Interviewer: The target is a DUF1284 domain-containing protein from Methanobrevibacter: MKLFLRGHHLLCLKGFQGYGYDENFTENMIEVNEKRKLPQTNVYLTNAPDDICKACPNLKNNICGDELQNERIINMDNEVLNKLDISKEHNSVDLFEKIDNIFNTKESVSKICFECMWHDKCLFYQKLSNNR

The starting minibinder is: QNERRIDVDPDRVYRVRFRRFRDDDGNEVARAFVVEYPRRDDDDPPPPPIRAFMLDARRIGGRWELQFSAFAYDADPPLLPLAIRDLLDFIRQ

Co-folded model of the target and the binder:
């Protein structure tokens, strides 16, 4: 099984609670989150629209929001991807364990998560705040 | 139009969507997707979801197996028994 995931979604999937833009986005996010937990799932990394973006109402003509917002999202992706080997297929379980080891403090995610509208609902970010 | 609205809570609205599909292995799947919203007057579009869960019935070897997928529920979601009943009814259609 294959997943295409852009850099910042590797963090968002760990904090997701079923909130989201609309029902289609939320359903897809749950599906992706279940698939990433399967031991046979492999992940291909990108900084472009991915398997989560396919259901996002803000994706139009391969652009998330407007051009400025899209550039910010790509920069968020690259902050994660710069710590990874983007040229290879990753085992999903191993990848998400590696993400936990790299992004384990609020400072480590500050260039990725600092403007996220979901801070108060994101279980990943909340746990970083409390060192839990 | 496989959608139902459930008004069992004065402050909350629940919507259940049903669909059938085949997974990547070719198995028949019947899904109940349950979404929780704040109650509101006749606004369109609907507000963003608060919480959601998903109940899949997957047919493997001639039998239906249930899979529950959720995030934000520390205990059983309040509508899980209703969702199971409604999903089983949907399968019989």
């Amino acid at each position: 099984m294959k997943l295409f995931l852009r850099g910042h979604h590797l963090l968002c999937l760990k904090g997701f609670q079923g909130y989201g833009y609309d029902e289609n986005f939320t359903e897809n996010m749950i599906e992706v989150n279940e698939k990433r937990k399967l031991p046979q799932t492999n992940v291909y990394l990108t900084n472009a629209p991915d398997d989560i973006c396919k259901a996002c109402p803000n994706l139009k003509n391969n652009i998330c929001g407007d051009e400025l917002q899209n550039e910010r999202i790509i920069n968020m992706d690259n902050e994660v991807l710069n710590k990874l080997d983007i040229s290879k297929e990753h085992n999903s379980v191993d990848l998400f364990e590696k993400i936990d080891n790299i992004f384990n403090t609020k400072e480590s995610v500050s260039k990725i998560c600092f403007e996220c509208m979901w801070h108060d609902k994101c279980l990943f970010y909340q746990k970083l705040s409390n060192n839990r | 139009q496989n959608e139902r609205r459930i008004d069992v809570d004065p402050d909350r609205v629940y919507r259940v969507r049903f669909r059938r599909f085949r997974d990547d292995d070719g198995n028949e799947v019947a899904r109940a997707f349950v979404v929780e919203y704040p109650r509101r007057d006749d606004d369109d579009p609907p507000p963003p979801p608060i919480r959601a869960f998903m109940l899949d019935a997957r047919r493997i070897g001639g039998r239906w197996e249930l899979q529950f997928s959720a995030f934000a529920y520390d205990a059983d979601p309040p509508l899980l028994p209703l969702a199971i009943r409604d999903l089983l009814d949907f399968i019989r259609q």

Designer: All structures and binding outcomes here are computed, with no measurements behind them.

Interviewer: With the starting design as our template, does R17H/D24M/F71Q bring about stronger binding?

Designer: No, predicted binding weakens sharply. In the template, R17 forms salt bridges with target E23 and E27, loop residue F71 rests against target F16, Q17, I30 and N33, and D24 only grazes target K35. The variant has no reliable placement, so I can only infer that losing a positive charge and an aromatic ring is costly.

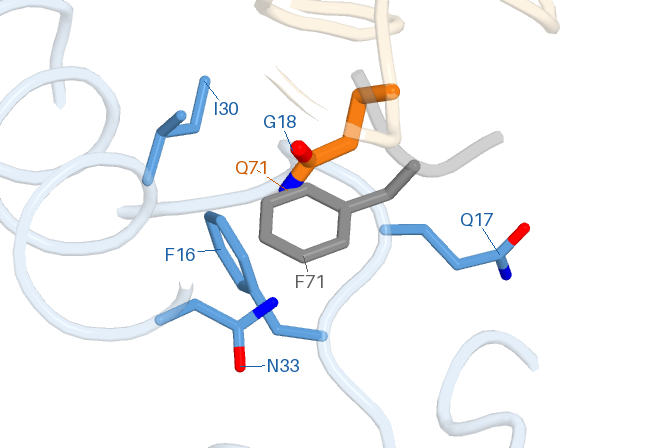
F71Q overlaid on the template's pose near target F16, Q17, I30 and N33, with the old side chain gray, the new one orange and target residues blue. These views use one predicted model apiece and draw its polar contacts as dashes; the text goes by what most predictions agree on, which may be fewer bonds.

Interviewer: Is the A70N/P77L/P81A variant going to bind the target worse?

Designer: No, it is predicted to bind better, and it becomes the template. Binder loop residue A70 has no steady contact, whereas N70 hydrogen-bonds to the backbone of target Q17 and lies against target I30. Binder I50 also reaches target K121, while binder F71 leaves target F16 and Q17. The new amide plausibly anchors the loop, though removing prolines from the binder's helix could help without any contact.

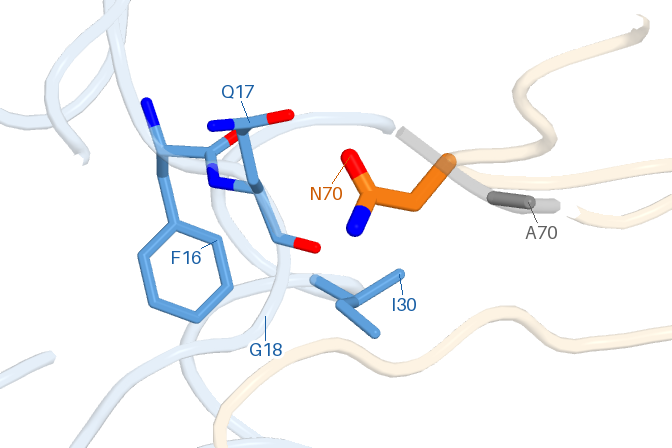
A70N beside target F16, Q17, G18 and I30.

Interviewer: Does P49M/I50L/A72P strengthen binding?

Designer: No, modelled binding stays about the same, and the template stands. Binder M49 adds contact with target T26 but loses proline's backbone hydrogen bond to target G20. Binder L50 gives up target K121, and position 72 makes no steady contact either way. Binder R51 and A52 gain contacts around target G18, so gains and losses may cancel.

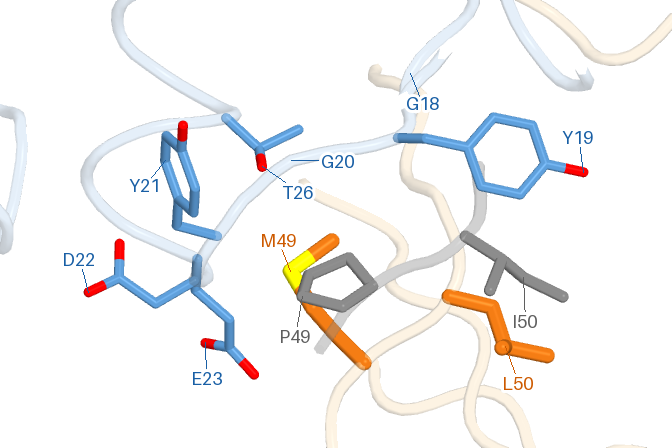
P49M/I50L beside target G18 through E23 and T26.

Interviewer: Would R17H/V35R/R51H bind more weakly than the template, or more strongly?

Designer: Much more weakly, the prediction says, with no dependable bound arrangement. The edits remove binder R17, which pairs with target E23 and E27, and put a long arginine where V35 fits against target E23. Binder R51 only brushes target Q17 through Y19. Lost charge pairing and crowding are both possible causes.

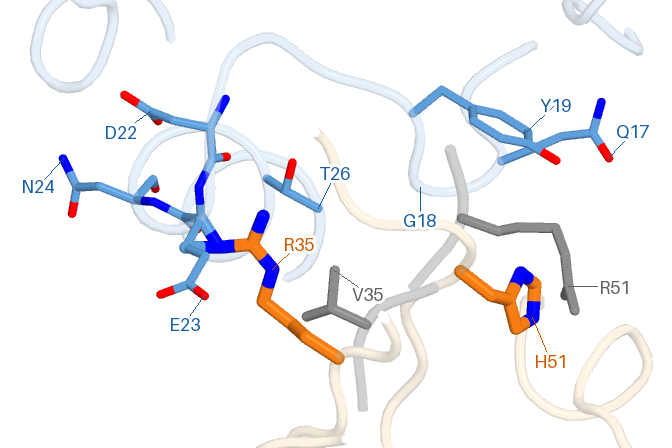
V35R/R51H near target Q17, Y19, E23 and T26.

Interviewer: Does R19Y/I50V/M54I/N70S give stronger binding than the template?

Designer: No, computed binding weakens. Binder R19's salt bridges with target E27 and E31 give way to a tyrosine hydrogen bond with E27. Binder S70 bonds to target E34 and K37 instead of the Q17 backbone. Binder V50 and I54 keep the contacts with target K121 and I30, respectively, which casts suspicion on the other two edits.

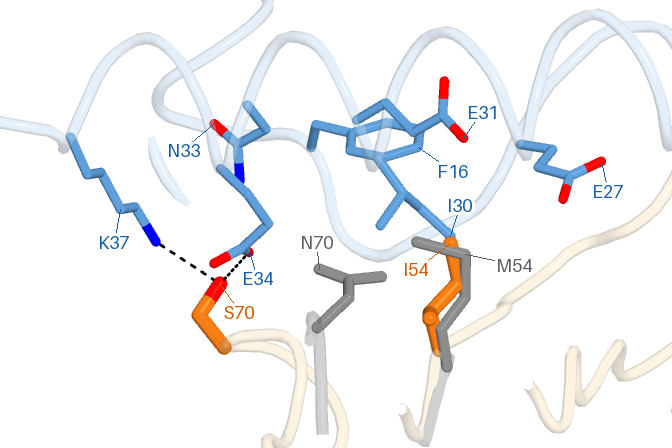
N70S/M54I near target I30, E31, E34 and K37.

Interviewer: Is R15H/R17P/A52Q going to bind worse?

Designer: Yes, far worse in the prediction, which finds no convincing complex. In the template, R15 and R17 both pair with target E23, and A52 shares a backbone hydrogen bond with target Q17. Histidine is mostly neutral, proline disrupts strand hydrogen bonding, and glutamine needs more room than alanine, so any of these edits could contribute.

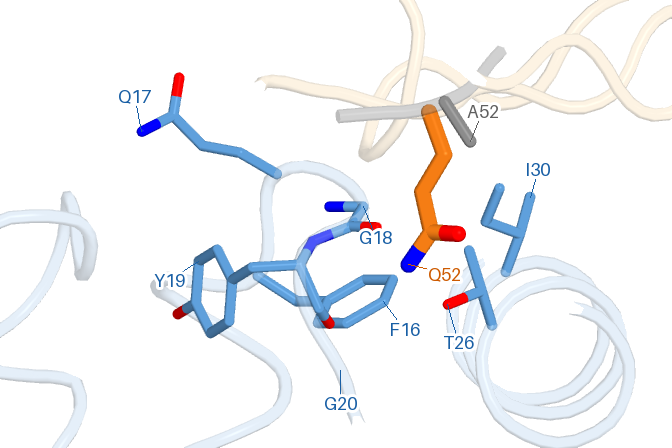
A52Q overlaid on the template's pose near target Q17, G18, T26 and I30.

Interviewer: Does E3R/F33L/S69A strengthen binding?

Designer: Yes, it strengthens predicted binding, and all three edits carry forward. On the binder's first strand, E3 has no steady contact, but R3 forms a salt bridge with target E23, as binder R15 loses its own. On the third strand, L33 keeps phenylalanine's contacts with target E23 and E27 but drops T26. Binder A69, like the serine, sits against target E34. Binder R17 gains a hydrogen bond to target N24, and binder R19 and R31 settle against target E27. Both the charge reversal and the smaller leucine may suit this acidic helix.

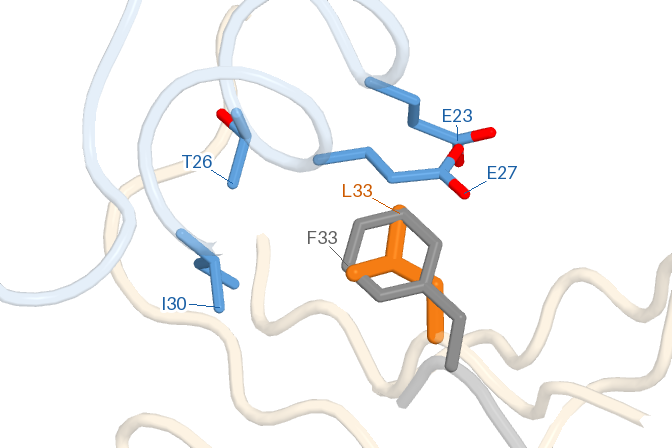
F33L facing target E23, T26, E27 and I30.

Interviewer: Would R19Y/R51H/A52Q bind more weakly or more strongly?

Designer: Far more weakly, by prediction. The template's R19 pairs with target E27, its R51 skims the target loop around G18, and its A52 backbone bonds to target Q17. The variant cannot be placed reliably, so lost charge and extra bulk beside that loop remain guesses.

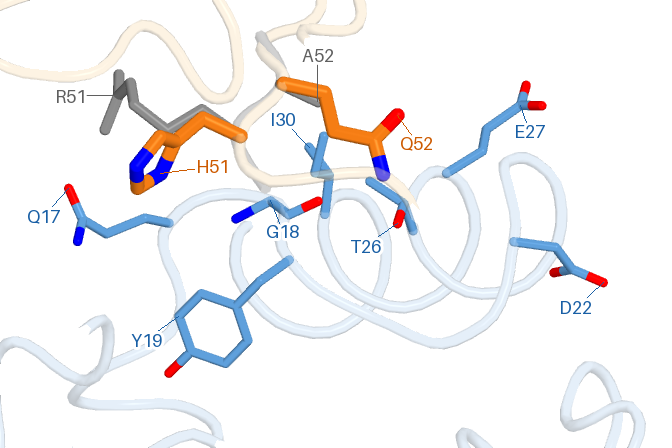
A52Q/R51H overlaid on the template's pose near target Q17, G18, Y19 and T26.

Interviewer: Does L33F/N70A/A81P bring about stronger binding?

Designer: No, predicted binding falls steeply. All three edits restore starting residues. Binder F33 touches more of the target helix, adding T26 and I30, but binder A70 loses the hydrogen bond to target Q17 and barely reaches E34. Binder position 81 stays out of contact. The ring's wider contact evidently does not rescue this combination.

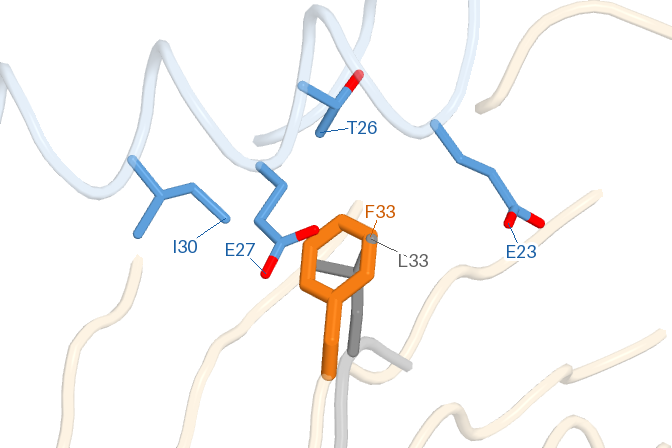
L33F beside target E23, T26, E27 and I30.

Interviewer: Is R19Q/A52G/N70D going to bind worse?

Designer: Yes, it is expected to bind much worse, and no trustworthy pose emerges. Glutamine cannot reproduce binder R19's salt bridge with target E27. Binder A52 and N70 both bond to the target's Q17 backbone. Glycine may loosen the strand, while aspartate lacks asparagine's side-chain hydrogen donor and brings negative charge toward an acidic surface.

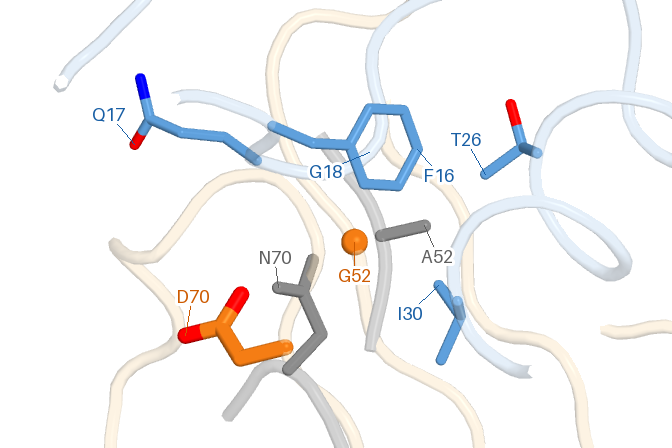
N70D/A52G overlaid on the template's pose near target F16, Q17, G18 and I30.

Interviewer: Does L33R/V35R/P48Y/I50V strengthen binding?

Designer: No, modelled binding gets much weaker, without a credible docking position. In the template, L33 and V35 lie against target E23, P48 grazes target G20 and Y21, and I50 meets target K121. Arginine might seem attractive near glutamates, but these close-fitting strand positions may lack room for it.

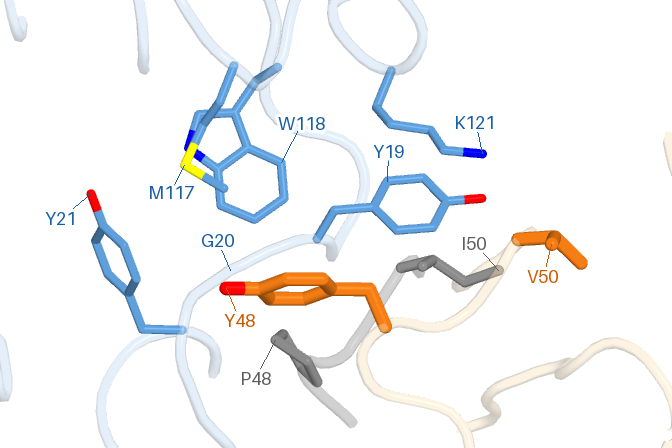
P48Y/I50V near target Y19, Y21, W118 and K121.

Interviewer: Would R3E/I50V/M54R bind more weakly or more strongly?

Designer: More weakly, according to the prediction. Binder R54 keeps methionine's contact with target I30 and adds a salt bridge to E31, while binder V50 still meets target K121. However, binder E3 loses the bridge to target E23, and the other arginines lose their bond to target N24 and their snug fit against E27. This fits a useful role for binder R3 without isolating it.

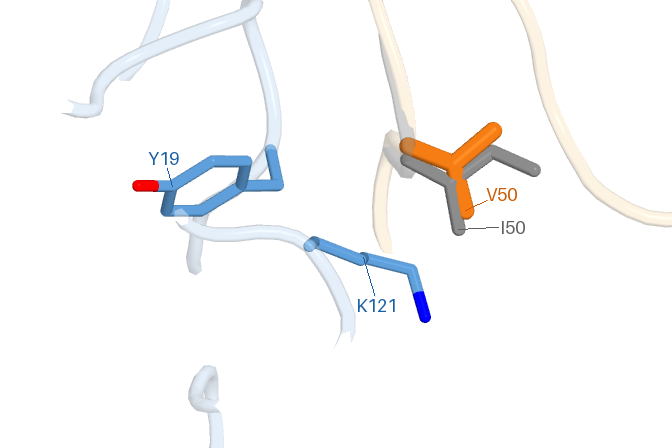
I50V beside target Y19 and K121.

Interviewer: Does L33F/I50V/N70A/Y73F produce stronger binding than the template?

Designer: No, computed binding weakens greatly, and the binder shifts. Its residue 33 trades target E23 for I30, its V50 leaves target K121 for a backbone bond to Q17, and its A70 meets target K37 instead of Q17 and I30. Binder position 73 has no steady contact before or after. The bulkier ring and missing amide may together unseat the binder.

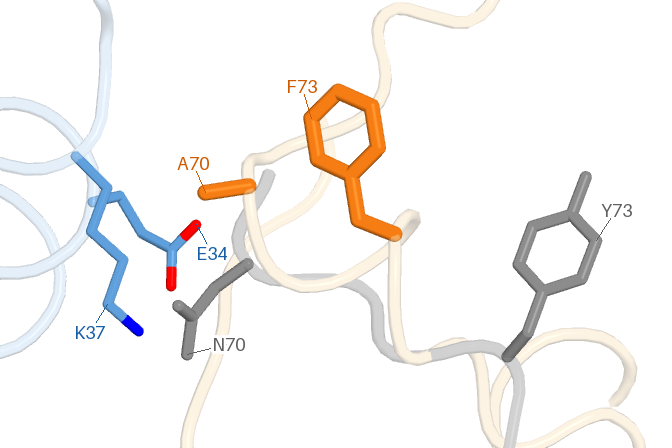
N70A/Y73F near target E34 and K37, with the old binder overlaid on the new pose.

Interviewer: Is R3I/L33A/F53L going to bind worse?

Designer: Yes, predicted binding is far worse. Binder I3 loses the salt bridge with target E23, and binder A33 loses leucine's contacts with target E23 and E27. Binder position 53 only grazes target I30 either way. New contacts from binder P49 and I50 apparently cannot compensate, and alanine may simply be too short at 33.

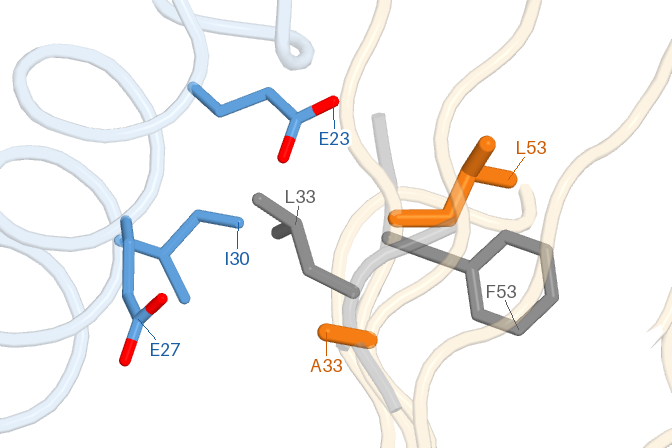
L33A/F53L near target E23, E27 and I30.

Interviewer: Does L33F/N70A/F71T strengthen binding?

Designer: No, it gets much weaker in the model. Binder T71 gains contact with target F16, but binder F33 again trades target E23 for I30, and binder A70 loses the bond to target Q17. Binder R15 replaces R3 as a partner of target E23. L33F and N70A keep faring badly together, so I cannot divide the blame.

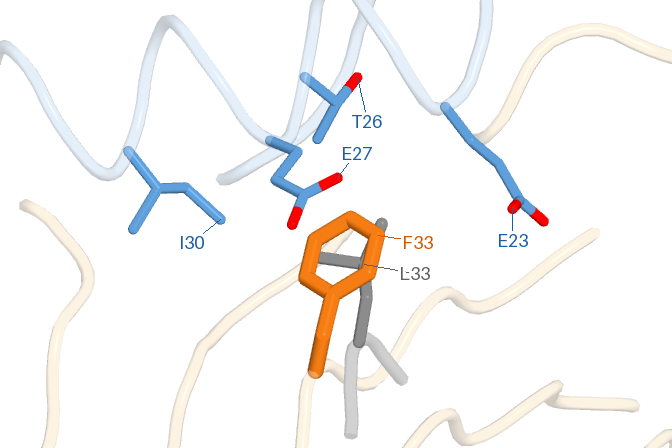
L33F near target E23, T26, E27 and I30.

Interviewer: Would R31P/I50L/R51N bind more weakly or more strongly?

Designer: Much more weakly is the prediction, with no well-defined complex. The template's R31 lies against target E27 and E31 and forms salt bridges with both. Proline removes that charge and may distort the third strand. It is the likeliest culprit, although binder I50's contact with target K121 and binder R51's light touch near target G18 could also matter.

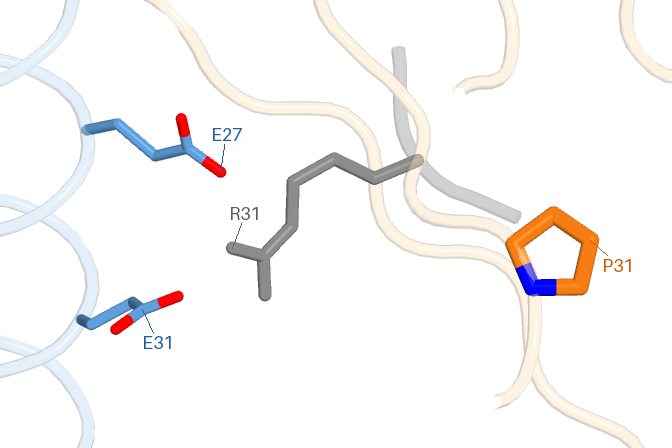
R31P overlaid on the template's pose beside target E27 and E31.

Interviewer: Does R12V/V35A/P48Q/P49F bring about stronger binding?

Designer: Yes, stronger binding is predicted, and this becomes the template. Binder F49 gives up proline's backbone hydrogen bond but spreads across target G20, D22, E23 and T26. The smaller binder A35 still touches target E23 and may leave room for the ring. Binder V12 and Q48 make no steady contact. Binder I50 and R51 now rest against target Y19, suggesting a closer fit along that loop, though no single edit can take the credit.

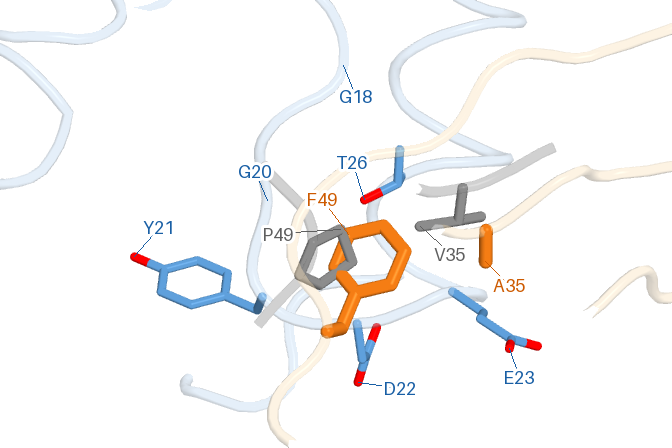
P49F/V35A beside target G20, D22, E23 and T26.

Interviewer: Which design comes out best overall?

Designer: That one, with a confidently modelled interface and far better predicted binding than the start. It carries E3R/R12V/F33L/V35A/P48Q/P49F/S69A/A70N/P77L/P81A: QNRRRIDVDPDVVYRVRFRRFRDDDGNEVARALVAEYPRRDDDDPPPQFIRAFMLDARRIGGRWELQFANFAYDADLPLLALAIRDLLDFIRQ

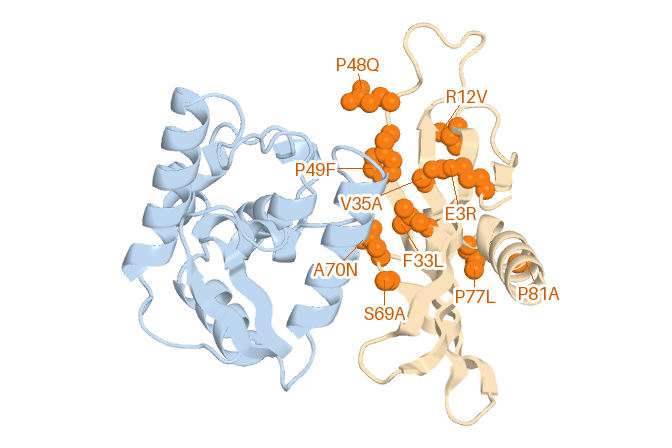
The final complex, with the target pale blue, the binder pale orange and side chains that differ from the start as orange spheres.

Interviewer: What does this target want from a binder?

Designer: The predictions favor arginines at binder positions 3, 17, 19 and 31, facing the target's acidic E23, E27 and E31, with binder Y37 also hydrogen-bonding to target E23. They favor well-fitted nonpolar side chains alongside: leucine at 33, a small residue at 35 paired with phenylalanine at 49, and methionine at 54 against target I30. The target's Q17 to Y19 loop is held by binder N70's amide and the strand from I50 to A52.

They disfavor combinations that remove those arginines, put proline into contacting strands, place arginine at binder 35, or replace binder L33, A52 or N70. Because every variant combines edits, each single-position preference remains an inference.